Designing a minibinder against a vitamin B12 dependent methionine synthase

The target is the vitamin B12 dependent methionine synthase of Fundidesulfovibrio, possibly a single domain of it.

Target sequence: MQDSLFPRLLRHLRLKPDTPAAAEALPLWDEALALARPTTWREQLPIGDFLREFAPHAAQSRDLARTLVGCTSVVLLAATLGEGVERRAGERFASGRPFAGYVLDRMGSFLVEQAMKELHAGVRSGQATRGGRATRRYSPGYGDFPLEAQAHFLRLAGPALQGLGLTAGFALVPAKTVTAVCGLAD

Starting minibinder: DLKYEFNEEEFEGFDKEAMREIIAEMRKALRSGRFSSDRYYEAYEALLKYFEYVLAKMNQEEEDDR

Predicted complex (target, then binder):
Amino acid sequence: MQDSLFPRLLRHLRLKPDTPAAAEALPLWDEALALARPTTWREQLPIGDFLREFAPHAAQSRDLARTLVGCTSVVLLAATLGEGVERRAGERFASGRPFAGYVLDRMGSFLVEQAMKELHAGVRSGQATRGGRATRRYSPGYGDFPLEAQAHFLRLAGPALQGLGLTAGFALVPAKTVTAVCGLAD
Amino acid sequence: DLKYEFNEEEFEGFDKEAMREIIAEMRKALRSGRFSSDRYYEAYEALLKYFEYVLAKMNQEEEDDR
Repeated sequence: MQDSLFPRLLRHLRLKPDTPAAAEALPLWDEALALARPTTWREQLPIGDFLREFAPHAAQSRDLARTLVGCTSVVLLAATLGEGVERRAGERFASGRPFAGYVLDRMGSFLVEQAMKELHAGVRSGQATRGGRATRRYSPGYGDFPLEAQAHFLRLAGPALQGLGLTAGFALVPAKTVTAVCGLAD
Repeated sequence: DLKYEFNEEEFEGFDKEAMREIIAEMRKALRSGRFSSDRYYEAYEALLKYFEYVLAKMNQEEEDDR
């Protein structure tokens, strides 16, 4: 499984596969895979409960309302990689190896997005088995869904995803952490 | 002027289209200011300048070949 991801990672990096840089990326990829601690969380809520738990931010978002048209419930999604990959990227920057740091940072982003994609695909597949559908993902900080809504994710996911934090500017900690919602329609 | 030594060979794996897209993405990231540390931000600043240097060099080589 993980070996089949490397060509996709190179496309994510926009890096040609038969180059010295791509060869240098391979041991960095091994490091990233060894350091990553992917963890996911999900929770399904009826629409009313979702609006209450995410007040006032969910009710204020017209983009989110549009995404959720026809939905009876919402699935909350979170994925984190832990801090291992981002810490290693920082070490490369501090030791004067910026290319390696950049590549590791991008690998962390790629891996956490893969974890979120897989989590969402499972929700989609599960709903399809019941004859319904799941919407696309929608995240705080996109459109008119405010970044401040990340605080609601921390409150709800914190017991299950220990070590999550939020900066004063509402950026997630560890940095390789993503959140989203998707709607479920019957 | 740069804090970091850059190996040009590491950047030869990117074509001009890739360089332009990466530069645009890095500019956007730097404008957001959402980096885990000042050191991380400074590294991205240096990388951006180096990506821009490499692209400019690729453009000059094409002009010289004309």

All structures and binding effects here are computed estimates that only experiments could confirm.

The first variant combines E9V and F11V in the binder's first helix. E9 has no stable target contact, while F11 rests against the target's F99. The modelled interface deteriorates, so the starting design remains the current lead. V9 finds the target's P20, but V11 has no steady partner. Valine may be too short to replace the ring, though the paired swaps leave the blame uncertain.

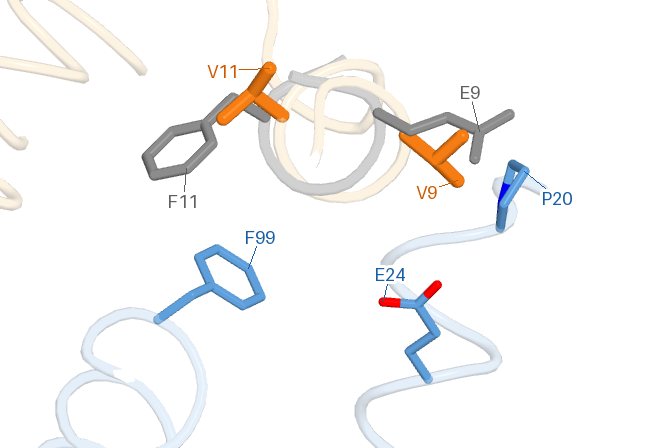
E9V and F11V beside the target's P20, E24 and F99, with old side chains in gray, new ones in orange and target residues in blue. Only one of the repeated predictions is pictured each time, with dashes for its possible hydrogen bonds; the description keeps to bonds found in a majority of the models.

D15L changes a binder loop aspartate that lies against the target's K16. This swap is expected to hurt and is dropped. The leucine touches the target's R14 and K16 and makes a backbone hydrogen bond with R14, while the binder's F14 loses contact with that arginine. An acidic residue may suit these positively charged neighbours better.

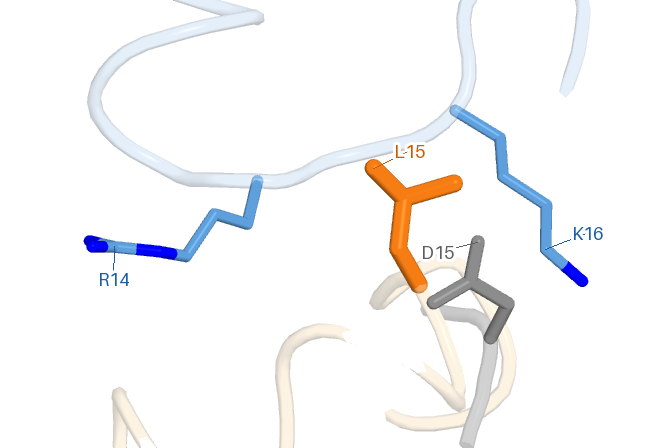
D15L with the target's R14 and K16.

L2V and Y4F come together near the binder's N-terminus. L2 has no lasting contact, and Y4 sits on the target's F93, G96 and P98. The variant outperforms the start in silico and becomes the current lead. V2 grazes the target's A94 and G96, F4 stays on G96 and P98, and the binder's E5 gains a backbone hydrogen bond with G96. The segment may settle more closely against the target, but neither swap can be credited alone.

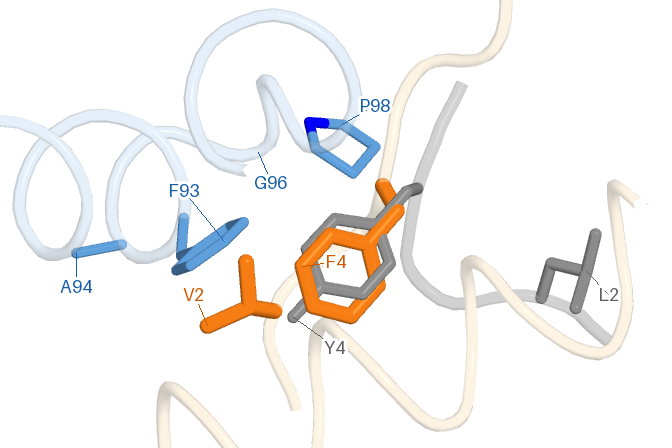
Y4F and L2V with the target's F93, A94, G96 and P98.

I22T alters a residue of the binder's second helix that only brushes the target's L13, R14 and Y102. The variant is predicted to bind much more weakly and is discarded. Threonine brushes the same residues, so direct contacts explain little. The binder's Y40 and Y44 both lose target contacts, suggesting that isoleucine helps support the third helix.

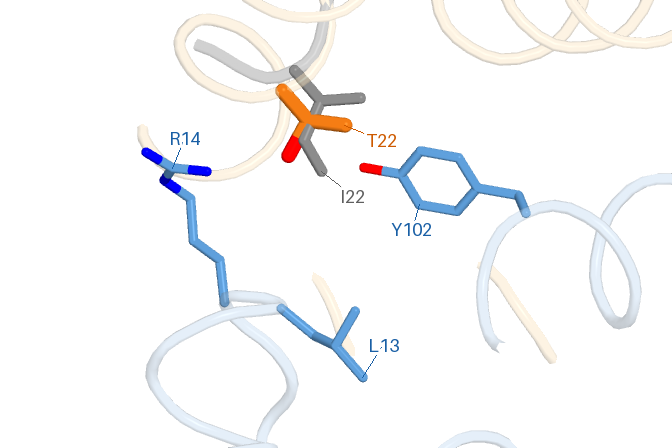
I22T with the target's L13, R14 and Y102.

S36T replaces a serine, in the loop before the binder's third helix, that hydrogen bonds to the target's E86. Predicted binding is about the same, and serine stays. Threonine gives up the bond and lightly touches the target's T167, L172, V173 and A175, which suggests the bond is dispensable.

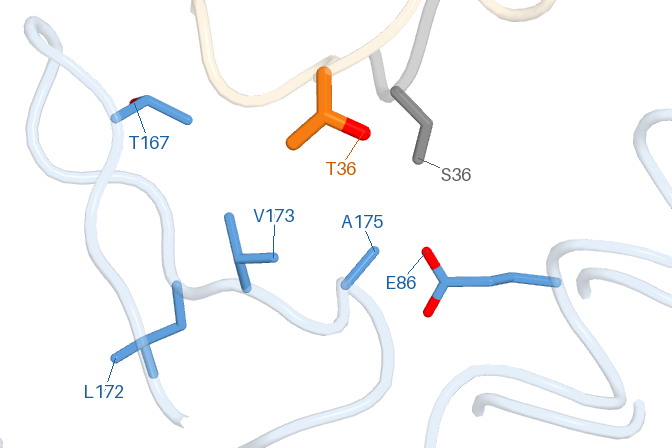
S36T with the target's E86, T167, L172, V173 and A175.

F4V removes the binder ring that lies on the target's G96 and P98. The modelled interface deteriorates sharply, and F4 is retained. Valine reaches only P98. Both tyrosine and phenylalanine offer a broad, flat face to this stretch of glycine and proline, which a short branched side chain probably cannot match.

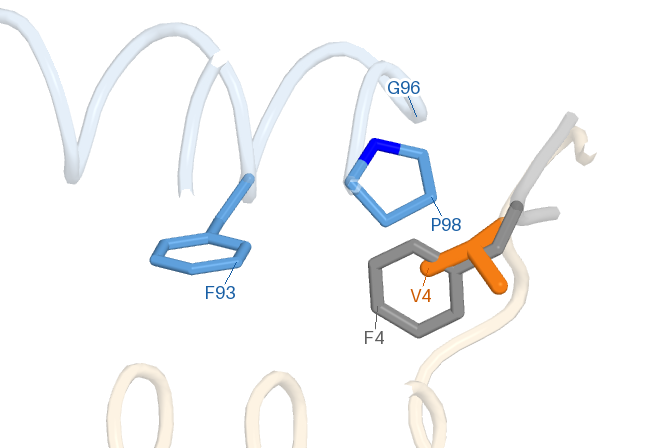
F4V with the target's F93, G96 and P98.

A43E changes an alanine in the binder's third helix that faces the target's F93. It underperforms badly in silico and is set aside. Glutamate still touches F93, but the binder's E5, F6 and F11 lose their contacts with the target's G96, P98 and F99, respectively. A longer, charged side chain likely fits poorly against this nonpolar ring and disturbs the packing beyond it.

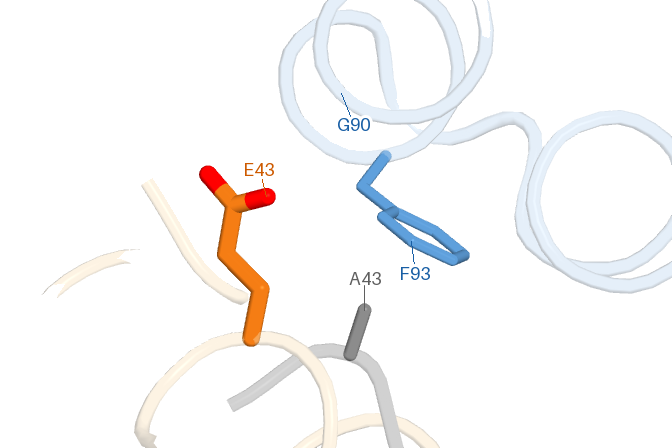
A43E with the target's G90 and F93.

One helical turn along, L47S replaces a binder leucine nestled against the target's P98 and Y102. The swap is expected to hurt greatly and is not kept. Serine touches F93 and P98 but loses Y102. The binder's Y50 and F51 now meet P98, while its F11 leaves the target's F99. A small polar residue probably underfills this hydrophobic site.

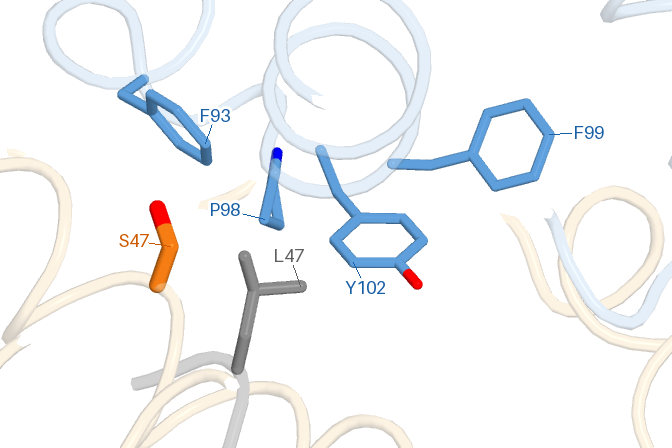
L47S with the target's F93, P98, F99 and Y102.

F6L and F14L exchange two binder loop rings for leucines. F6 contacts the target's P98, and F14 spans the target's R14, L15 and F99. Predicted binding is far weaker, so both rings stay. L6 keeps P98, but the new leucine at 14 holds only the target's L15. The backbone hydrogen bonds from the binder's E5 and G13 also disappear. Lost reach at 14 is a plausible cause, although F6L may contribute.

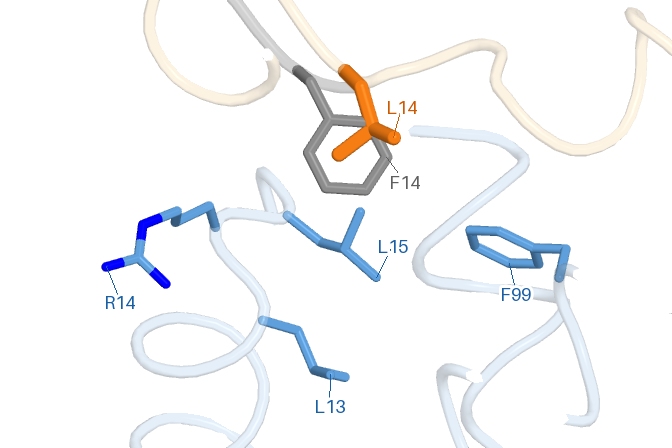
F14L with the target's L13, R14, L15 and F99.

E10R reverses a charge in the binder's first helix, where E10 touches the target's F99 and sits near the like-charged E24. The modelled interface deteriorates markedly, and the swap is rejected. Arginine keeps both contacts and forms a salt bridge with E24, so the local chemistry does not explain the result. Farther away, the binder's F4 and Y40 lose contacts, perhaps because the bulkier residue shifts the fit.

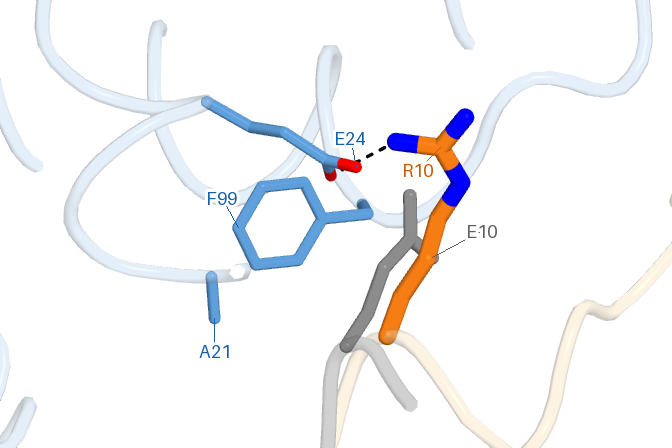
E10R with the target's A21, E24 and F99.

The next variant pairs A18G with Y44H. In the binder's second helix, A18 touches the target's R14. In the third, Y44 lies against the target's F93 and Y102 and hydrogen bonds to D105. The pair is predicted to bind more weakly and is dropped. G18 scarcely reaches R14, and H44 retains only F93. Glycine may loosen the helix, or the smaller, more polar ring may cover too little of the target.

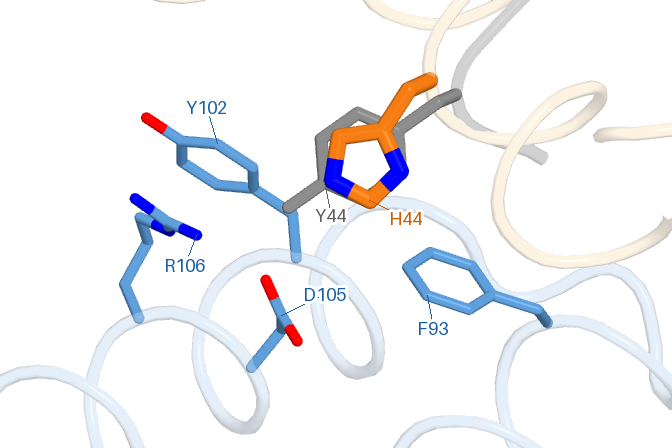
Y44H with the target's F93, Y102, D105 and R106.

Y40F removes a hydroxyl from the binder's third helix. Y40 contacts the target's A89, G90, F93 and D105, and hydrogen bonds to D105 and the backbone of E86. The modelled interface improves, making this the current lead. Phenylalanine keeps the same packing without the hydrogen bonds, and the binder's E9 picks up the target's P20. Burying a hydroxyl means stripping away its water, a cost these bonds may not have repaid.

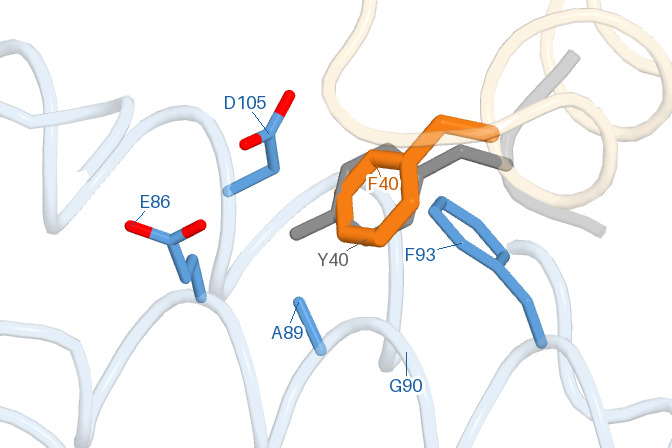
Y40F with the target's E86, A89, G90, F93 and D105.

S36P and R39L change the start of that helix and the loop before it. In the current lead, the binder's S36 only skims the target's E86 and A175, while R39 lies on F93 and A94. The variant is predicted to bind more tightly, and both swaps are carried forward. P36 settles against A175, and L39 keeps the arginine's partners. Proline may stiffen the loop and leucine may better match the nonpolar surface, but their contributions cannot be separated.

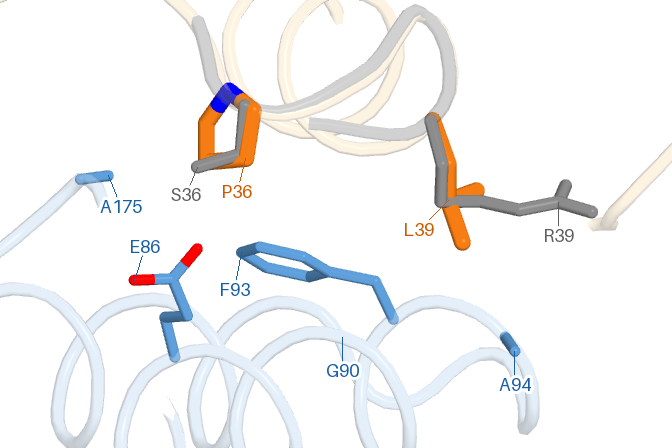
R39L and S36P with the target's E86, G90, F93, A94 and A175.

Y44F takes the hydroxyl from the binder tyrosine that touches the target's F93 and Y102 and bonds to D105. The variant performs about equally in silico, so Y44 remains. Phenylalanine contacts all these residues without the hydrogen bond. The ring seems to do most of the work, making that lost bond an unlikely explanation for the earlier histidine variant.

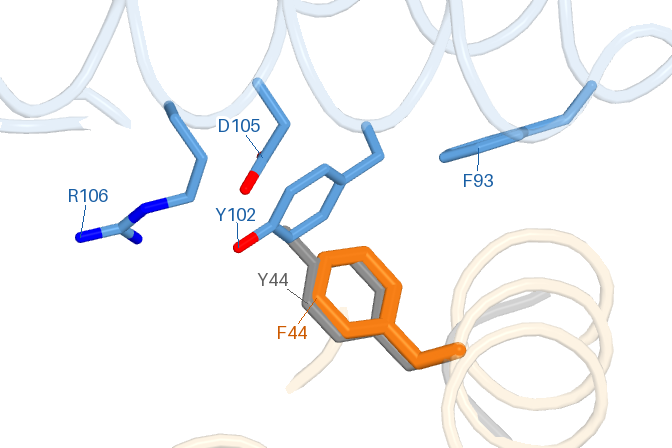
Y44F with the target's F93, Y102, D105 and R106.

F14D and Y44D replace two binder rings with aspartates. F14 covers the target's R14, L15 and F99, while Y44 engages F93, Y102 and D105. The pair is expected to hurt severely and is discarded. The binder adopts a different pose, with D14 against the target's R97 and F99 and hydrogen bonded to the F99 backbone, and D44 hardly touching Y102. Losing both rings probably undermines the original placement, though their shares are unknown.

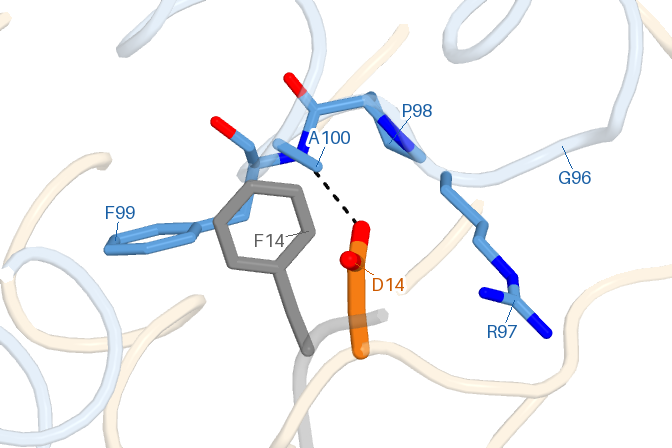
F14D with the target's G96, R97, P98, F99 and A100, showing the old binder laid onto the new pose.

E21Y replaces a glutamate in the binder's second helix that forms a salt bridge with the target's R14. The modelled interface is about as good as before, and E21 stays. Tyrosine still lies against R14, but the salt bridge goes, as does the one from the binder's E25. Contact between the ring and the arginine may compensate, or these bridges may add little.

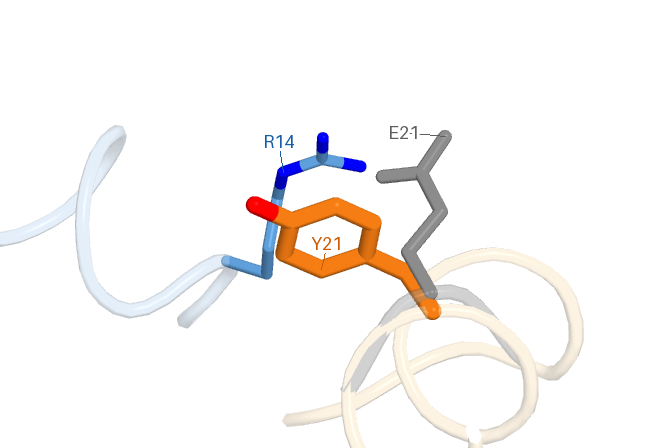
E21Y with the target's R14.

F11I and G13W alter the binder's first helix and the following loop. F11 rests on the target's F99, and G13 makes a backbone hydrogen bond with the target's K16. The variant underperforms in silico and is not kept. W13 spreads across the target's L15, A21, E24, A25, F99 and V103 and hydrogen bonds to E24. However, the K16 bond is lost, and I11, like the earlier valine, has no steady contact. The new surface apparently fails to offset these losses, though either swap could be responsible.

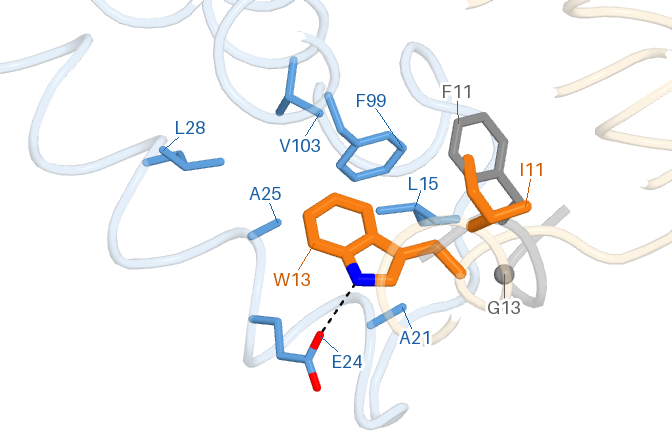
G13W and F11I with the target's L15, A21, E24, A25, L28, F99 and V103.

E10Q is combined with M58L. The binder's E10 touches the target's E24 and F99, while M58, in the third helix, has no stable contact. Predicted binding is essentially unchanged, and neither swap is adopted. Q10 keeps both contacts and hydrogen bonds to E24, while L58 still has no steady partner. Together with E10R, this suggests that repulsion from E24 costs little.

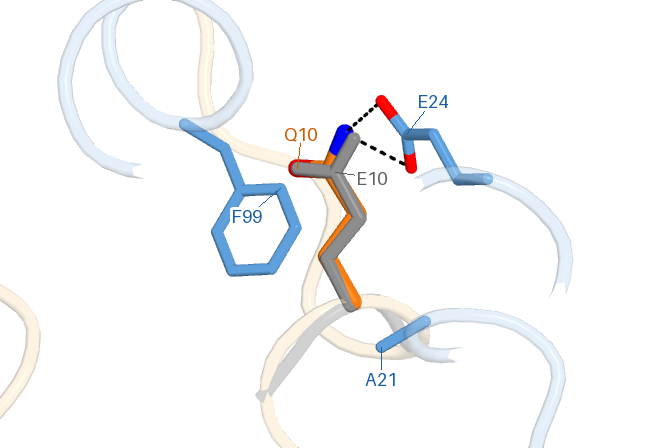
E10Q with the target's A21, E24 and F99.

The best design overall carries L2V, Y4F, S36P, R39L and Y40F. It far outperforms the start in silico, and its interface is predicted with confidence.

Final sequence: DVKFEFNEEEFEGFDKEAMREIIAEMRKALRSGRFPSDLFYEAYEALLKYFEYVLAKMNQEEEDDR

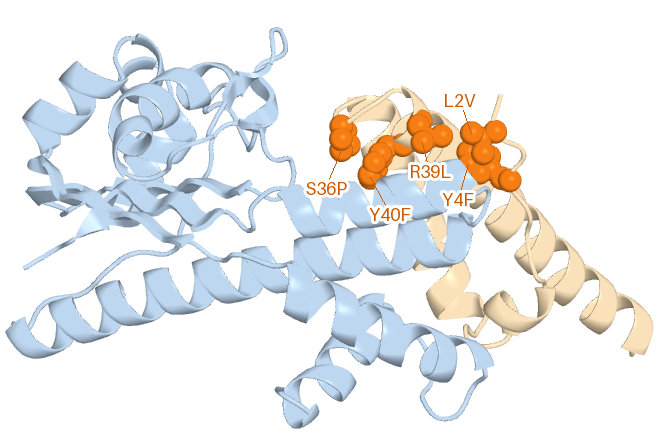
The final complex, with the target in pale blue, the binder in pale orange and side chains that differ from the start as orange spheres.

The predictions favor a mostly nonpolar binder face over the target's F93, P98, F99 and Y102. On the binder's third helix, that means phenylalanine at 40, a small alanine at 43, tyrosine or phenylalanine at 44 and leucine at 47. Proline at 36 and leucine at 39 are favored as a pair.

Nearer the binder's N-terminus, the predictions favor a ring at 4 over the target's P98, with phenylalanine and V2 adopted together. The binder's F6, F11 and F14 also appear worth keeping, although each was changed only alongside another residue. So do its backbone hydrogen bonds from E5 and G13 to the target's G96 and K16. Around the target's R14, the binder's D15 is preferred to leucine and I22 strongly to threonine, while position 21 accepts glutamate or tyrosine.

The swaps to avoid, in these models, are those that shrink the binder's large hydrophobic residues, put glutamate at 43 against the target's F93, or place arginine at 10. Added hydrogen bonds and salt bridges bring no reliable predicted gain, and preserving close nonpolar packing appears to matter more.